The binding surface considered here lies at the N-terminal end of a barstar family protein from Vibrio, where the first strand leads through a loop into a helix. The binder is a 115-residue nanobody. All structures and effects on binding are computed with a model rather than measured.

Target sequence: MRIDLIMIENENQLHELMANCFGFPDFYGKNWDAFWDCLCDPGLRNSDLPQVIEFVGSSHLKSTLPESFESLKGCFDGLSREFPNIGTRVDWN

Starting nanobody: QLQLVESGGGLVQAGGSMRLSCAASRNIADFISGWHRQAPGKQRELVAKIDGTDTVYADSVKGRFTISRDNTKNTVYLQMNSLKVEDTAVYYCAAHSLRTGELYWGQGTQVTVSS

Computed backbone of the complex, before any changes:
């Protein structure tokens, strides 16, 4: 799955993009605790996580929303560490 | 598939005004829409973005350029006032689907500002 980030300018847009790409529920709270819960619990997602996620425009997000970038990356790093059987790989380009 | 077609570019004198249009082949109300530009020998850079009523501008164009969107016409506009020679570039329309993560580009329109 390729996800373009170069048009993202605020955290609300980022959360909306994540929720739609990964099939989060309509009650998604648009915060990083909610993101982690939805990422780790297949029962909260309408879709399976893809085997490979390619984020494109990571340098733009890092410069525009540095704290949001760290949170997003931290959630996927934590997923790989705590739930290795999911097997999702994330590429930051 | 989404197609974006820019129009309205051309030659203009410094201090003049120009309006660019970007026609989308389908409804883009759910997209982040925007304009980027690329001057010769330079990297493509953001000019303006719009998402609903929220707008973002590059510092170099703030107060001079205005982005707008007419969802009934599937069209994005860039009103460019007080044009400068450094605004000379190819201007590209962009649309980003927050539903799919897909990013679409137009073919570009040339804007040339003469002194």
């Amino acid at each position: 799955m390729r996800i373009d980030l170069i048009m993202i300018e605020n955290e609300n847009q980022l959360h909306e993009l994540m929720a739609n790409c990964f099939g989060f529920p309509d009650f998604y709270g648009k915060n990083w605790d909610a993101f982690w819960d939805c990422l780790c619990d297949p029962g909260l997602r309408n879709s399976d996580l893809p085997q490979v996620i390619e984020f494109v425009g990571s340098s733009h997000l890092k410069s525009t929303l540095p704290e949001s970038f760290e949170s997003l990356k931290g959630c996927f790093d934590g997923l790989s560490r705590e739930f290795p059987n999911i097997g999702t790989r994330v590429d930051w380009n | 598939q989404l197609q974006l077609v820019e129009s309205g570019g051309g030659l203009v004198q410094a201090g003049g005004s120009m309006r660019l249009s970007c026609a989308a082949s389908r409804n883009i109300a759910d997209f982040i829409s925007g304009w980027h530009r690329q001057a010769p020998g330079k990297q493509r850079e953001l000019v303006a973005k719009i998402d609903g009523t929220d707008t973002v501008y590059a510092d170099s164009v703030k107060g001079r350029f205005t982005i707008s969107r007419d969802n009934t016409k599937n069209t994005v506009y860039l009103q460019m006032n007080s044009l400068k020679v450094e605004d000379t570039a190819v201007y590209y329309c962009a649309a980003h689907s927050l539903r799919t993560g897909e990013l679409y580009w137009g073919q570009g329109t040339q804007v040339t500002v003469s002194s």

Numbering is sequential along each chain, and residues belong to the nanobody unless assigned to the target. The starting design, which has no reliable binding pose, is the first lead.

Next to the current lead, the G34H variant is predicted to bind the target worse. The mutation adds an imidazole ring at a CDR1 glycine. Neither design is placed with confidence, so no contact explains the difference.

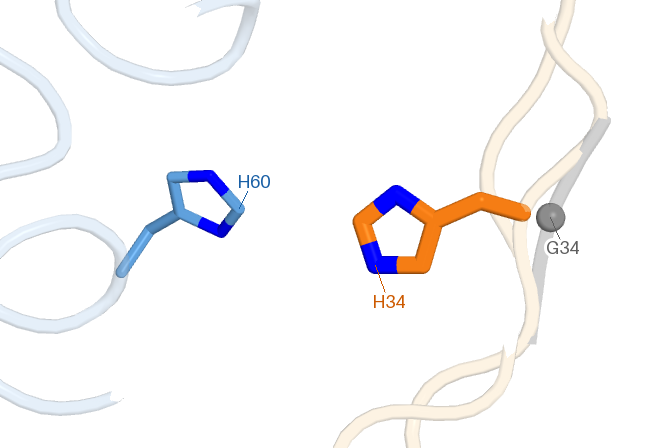
G34H near target His60, with the old binder laid onto the new pose, the old side chain gray, the new one orange and target residues blue. In every panel, a dashed line is a polar contact in that particular model; only those that persist from model to model count as bonds in the text.

On this prediction, L103R would make binding weaker. A hydrophobic CDR3 side chain becomes long and positively charged, and the pose remains too uncertain to interpret.

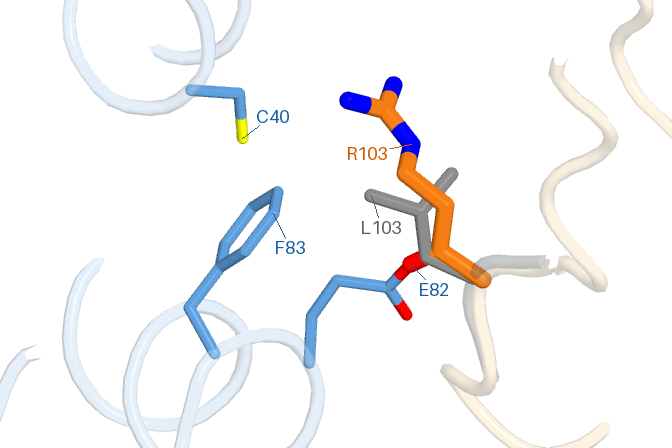
L103R with target Cys40, Glu82 and Phe83, the old binder laid onto the new pose.

Compared with the current lead, L98D is computed to be worse. It puts a carboxylate in place of another CDR3 leucine, again without a defined interface.

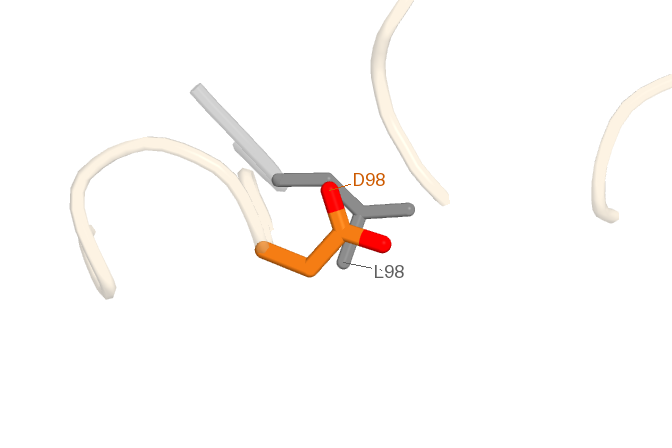
L98D, the old binder laid onto the new pose, with no target residue close enough to draw.

Predicted affinity after G34L stands below that of the current lead. Both larger residues fare worse than Gly34, which may indicate limited room, although no dependable pose supports this.

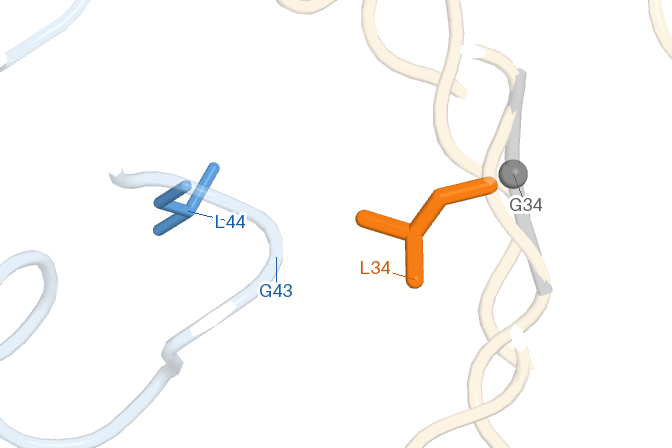
G34L with target Gly43 and Leu44, the old binder laid onto the new pose.

For the K49N variant, predicted binding improves greatly. The nanobody now adopts a confident pose, with Asn49 in CDR2 hydrogen bonding to target Glu9. Lysine could in principle pair with that glutamate, so the advantage of the short, neutral amide may be a better fit. This variant becomes the current lead.

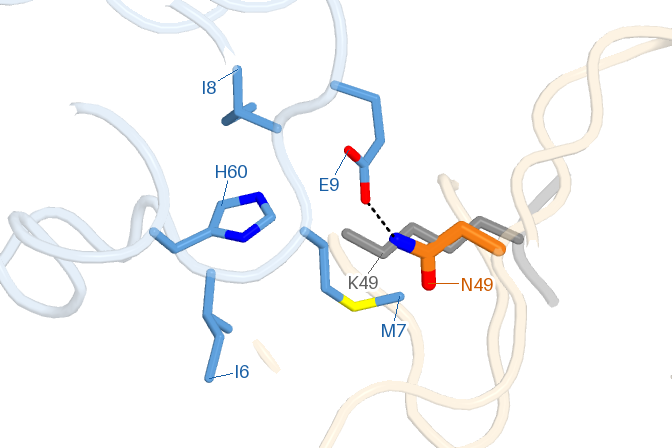
K49N with target Ile6, Met7, Ile8, Glu9 and His60.

Next to this lead, the R99T variant is modelled to bind far worse. Arg99 in CDR3 only grazes target Asn20, yet with threonine the pose becomes uncertain. So slight a contact does not explain the loss.

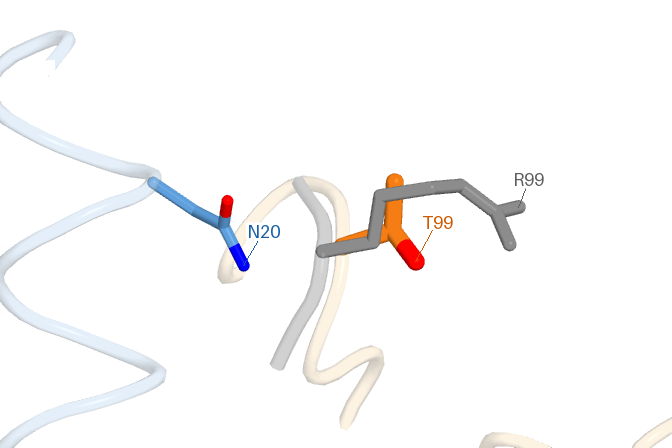
R99T laid onto the earlier design's pose, beside target Asn20.

According to the prediction, L103Y would make binding much weaker. Leu103 sits against target Asp4, Ile6 and Met7, where the strand meets the loop, and with tyrosine the nanobody has no settled placement. The longer, rigid ring may not fit this largely nonpolar patch.

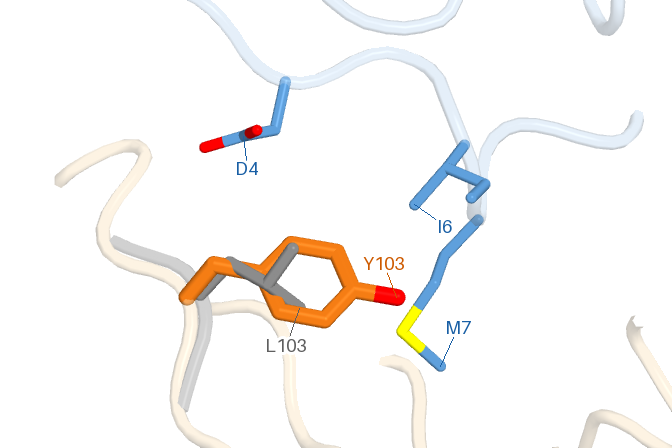
L103Y laid onto the earlier design's pose, with target Asp4, Ile6 and Met7.

Against the current lead, R99Y is computed to be far worse. An aromatic ring in place of the arginine near target Asn20 preserves the pose no better than threonine does. Arginine may contribute through its charge, since the target is acidic, or through the conformation of CDR3.

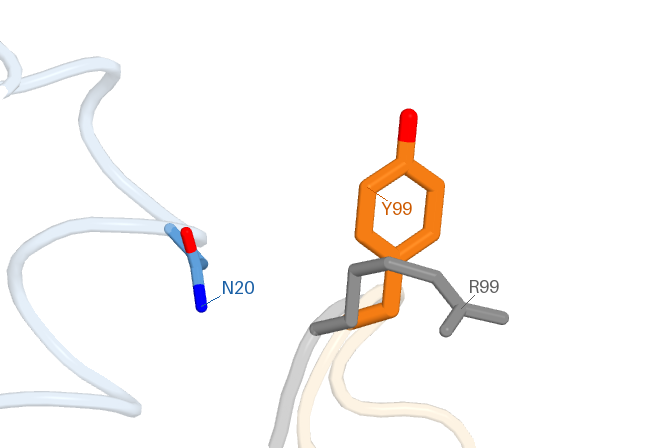
R99Y laid onto the earlier design's pose, beside target Asn20.

Modelled affinity after L98D, now alongside Asn49, falls far below that of the current lead. Leu98 rests against Gln13, Glu16 and Leu17 of the target helix and makes a backbone hydrogen bond to target Asn20. With aspartate, no reliable pose remains. The mutation removes nonpolar surface and would bring negative charge near target Glu16, both plausible penalties.

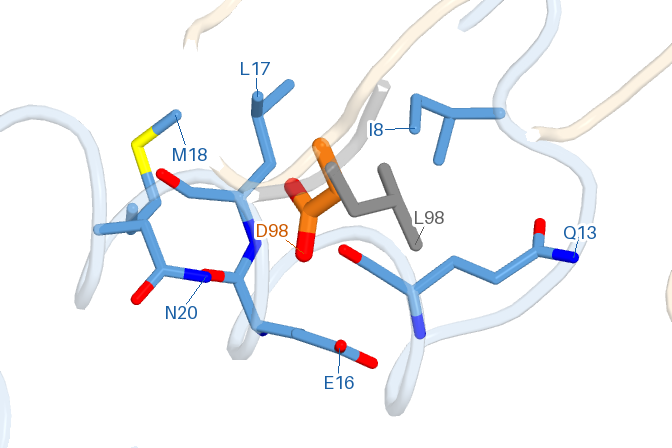
L98D laid onto the earlier design's pose, with target residues including Gln13, Glu16, Leu17 and Asn20.

For the L98M variant, binding is expected to deteriorate sharply. Methionine keeps the contacts with target Gln13, Leu17 and Asn20, and exchanges target Glu16 for Ile8. Elsewhere, His96 reaches target Ile8, and both His96 and Gly101 gain hydrogen bonds to the backbone of target Asp4. These contacts do not account for the decline, though branched leucine may suit the helix better than flexible methionine.

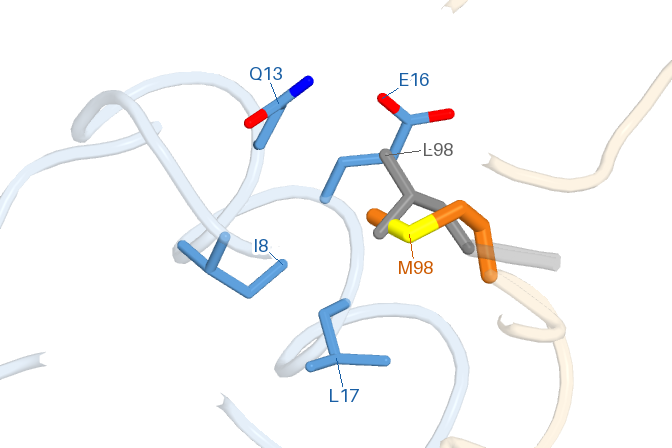
L98M with target Ile8, Gln13, Glu16 and Leu17.

Next to the current lead, the V56N variant is predicted to bind worse. Val56 in CDR2 lies against target Glu9, and asparagine retains that contact while adding a hydrogen bond. The new bond may not repay the cost of stripping water from two polar groups.

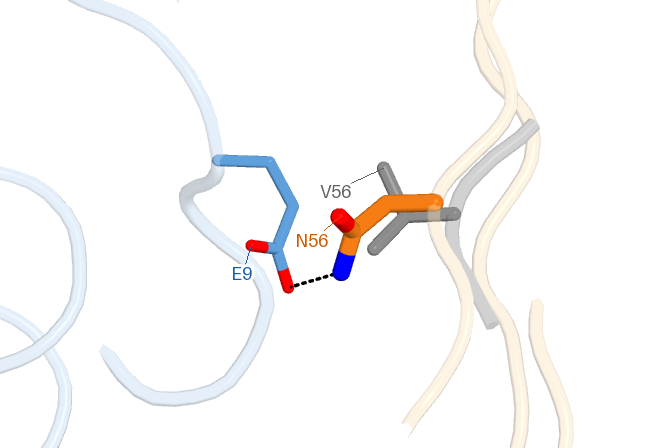
V56N with target Glu9.

On this prediction, H96L would make binding stronger. His96 in CDR3 contacts target Asp4 and Met7, and leucine keeps both while reaching target Ile8. Ile32 also meets target Ile8, and Gly101 gains a main-chain hydrogen bond with target Asp4, although Leu98 loses contact with target Gln13 and Leu17. An aliphatic side chain probably complements the target's methionine and isoleucine better than imidazole does. The current lead is now K49N/H96L.

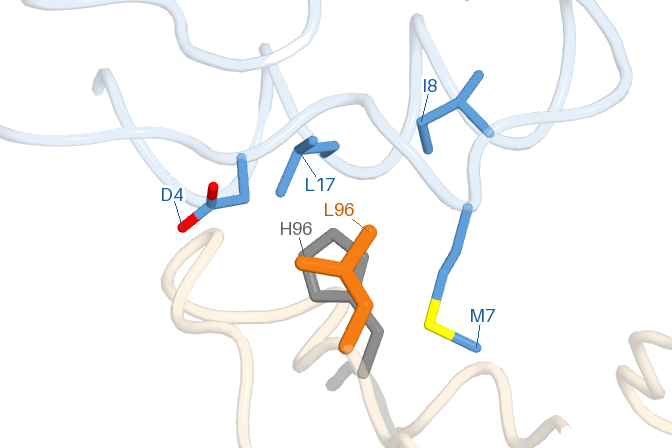
H96L with target Asp4, Met7, Ile8 and Leu17.

Compared with this lead, L103R is computed to be worse. Arginine stays against target Asp4 and Ile6 and forms a salt bridge with the aspartate, but gives up target Met7. The ion pair apparently does not compensate for the lost nonpolar contact.

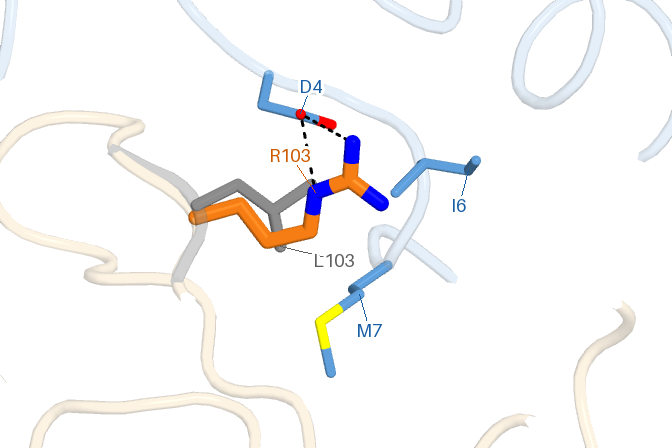
L103R with target Asp4, Ile6 and Met7.

Predicted affinity after L96S stands about level with that of the current lead. Serine touches only target Met7, losing target Asp4 and Ile8. The benefit of H96L may therefore owe more to removing histidine than to leucine's extra packing. Leu96 is retained.

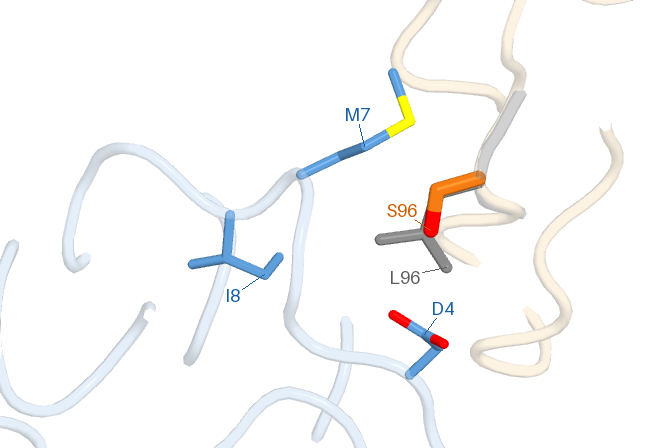
L96S with target Asp4, Met7 and Ile8.

For the V56H variant, modelled binding persists essentially unchanged. Histidine lies against target Glu9 as valine does, suggesting that this position has room for a ring. The lead keeps Val56.

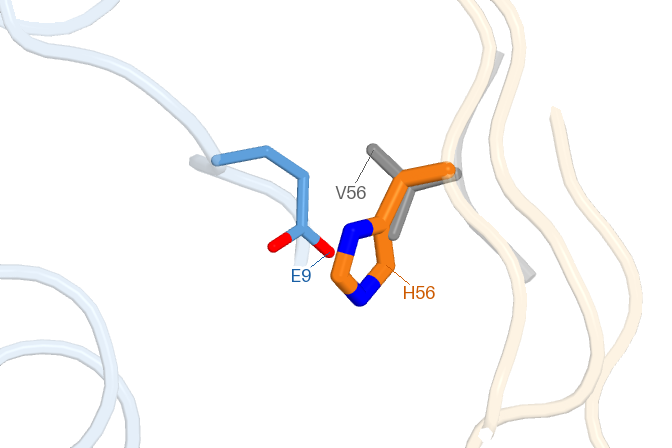
V56H with target Glu9.

Next to the current lead, the D30N variant is predicted to bind better. Asp30 in CDR1 has no consistent partner, and asparagine only brushes target Asn20. Elsewhere, Asn49 trades its hydrogen bond to target Glu9 for bonds to target Gln13 and the backbone of target Met7, and framework Leu46 meets target Glu9. Ile32 leaves target Ile8, and Asp51 loses its bond to target Gln13. The gain may reflect this rearrangement or reduced repulsion from an acidic surface. D30N joins the current lead.

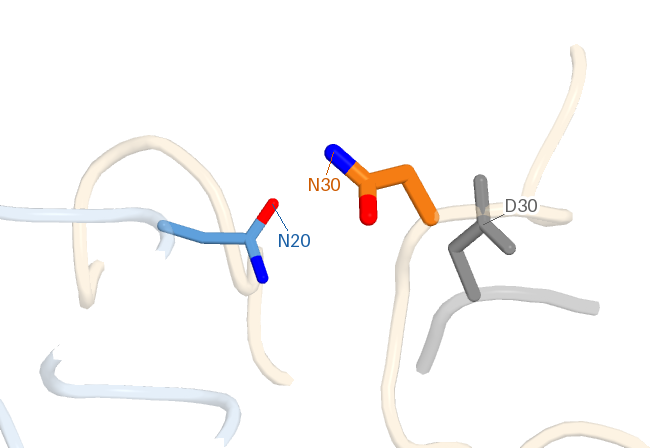
D30N with target Asn20.

N49G would make binding weaker, according to the model. Glycine forfeits both hydrogen bonds of Asn49 and makes no lasting contact. Leu46 also leaves target Glu9, and Leu96 shifts from target Leu17 to Ile8. Asp51 moves away from target Glu16 and bonds to target Gln13, and Leu98 gains a backbone bond to target Asn20, but these adjustments seem insufficient to replace the amide.

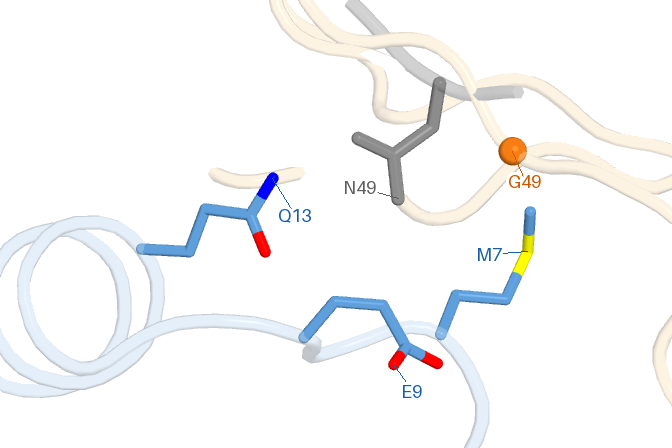
N49G with target Met7, Glu9 and Gln13.

Against the current lead, G101D is computed to be far worse. Gly101 in CDR3 pairs backbone to backbone with Asp4 of the target strand, and aspartate leaves the pose unresolved. Likely causes are crowding, repulsion between the two aspartates, or loss of a backbone shape that requires glycine.

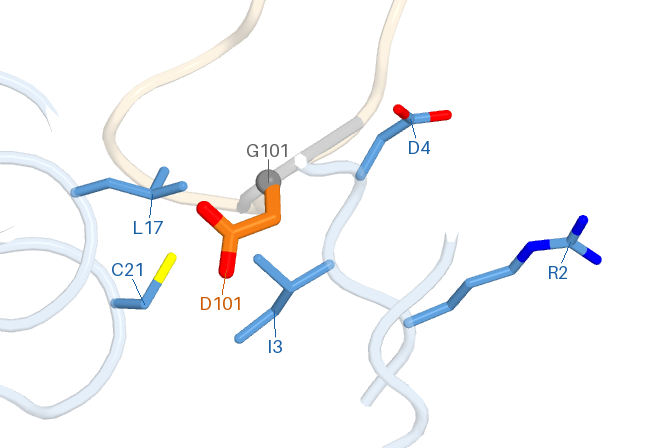
G101D laid onto the earlier design's pose, with target Arg2, Ile3, Asp4, Leu17 and Cys21.

The best design overall is D30N/K49N/H96L. It has a confidently modelled interface and is predicted to bind far better than the starting nanobody.

Final nanobody: QLQLVESGGGLVQAGGSMRLSCAASRNIANFISGWHRQAPGKQRELVANIDGTDTVYADSVKGRFTISRDNTKNTVYLQMNSLKVEDTAVYYCAALSLRTGELYWGQGTQVTVSS

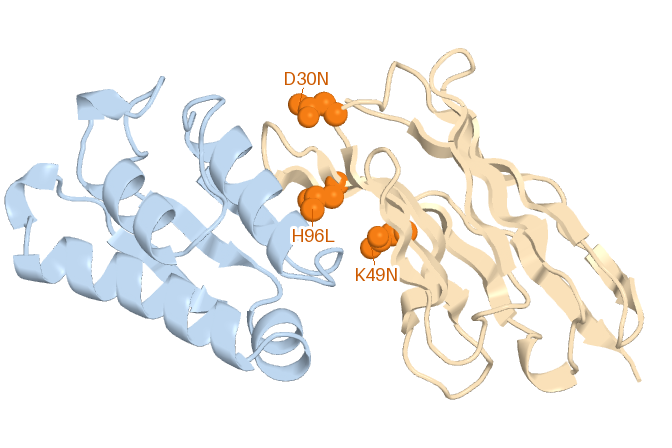
The final complex, with the target pale blue, the binder pale orange and the side chains of D30N/K49N/H96L as orange spheres.

For this target, the predictions favor a nonpolar CDR3 surface spanning the strand, loop and helix. Leu103 covers target Asp4, Ile6 and Met7, and Leu98 lies on target Glu16, Leu17 and Asn20. Ile32, Ala94 and Leu96 also gather around target Met7, while Gly101 bonds to the strand. Position 96 accepts leucine or serine in preference to histidine. In CDR2, the predictions favor asparagine at 49, bonding to target Gln13 and the backbone of target Met7, with valine or histidine at 56 against target Glu9. Asp54 adds a hydrogen bond to target Asn12, although no variant tests it. Arg99 is worth keeping despite its minimal contact.

The predictions disfavor aspartate at 30, 98 and 101, methionine at 98, tyrosine or arginine at 103, lysine or glycine at 49, and asparagine at 56. An added hydrogen bond or salt bridge does not by itself improve predicted binding, as V56N and L103R show.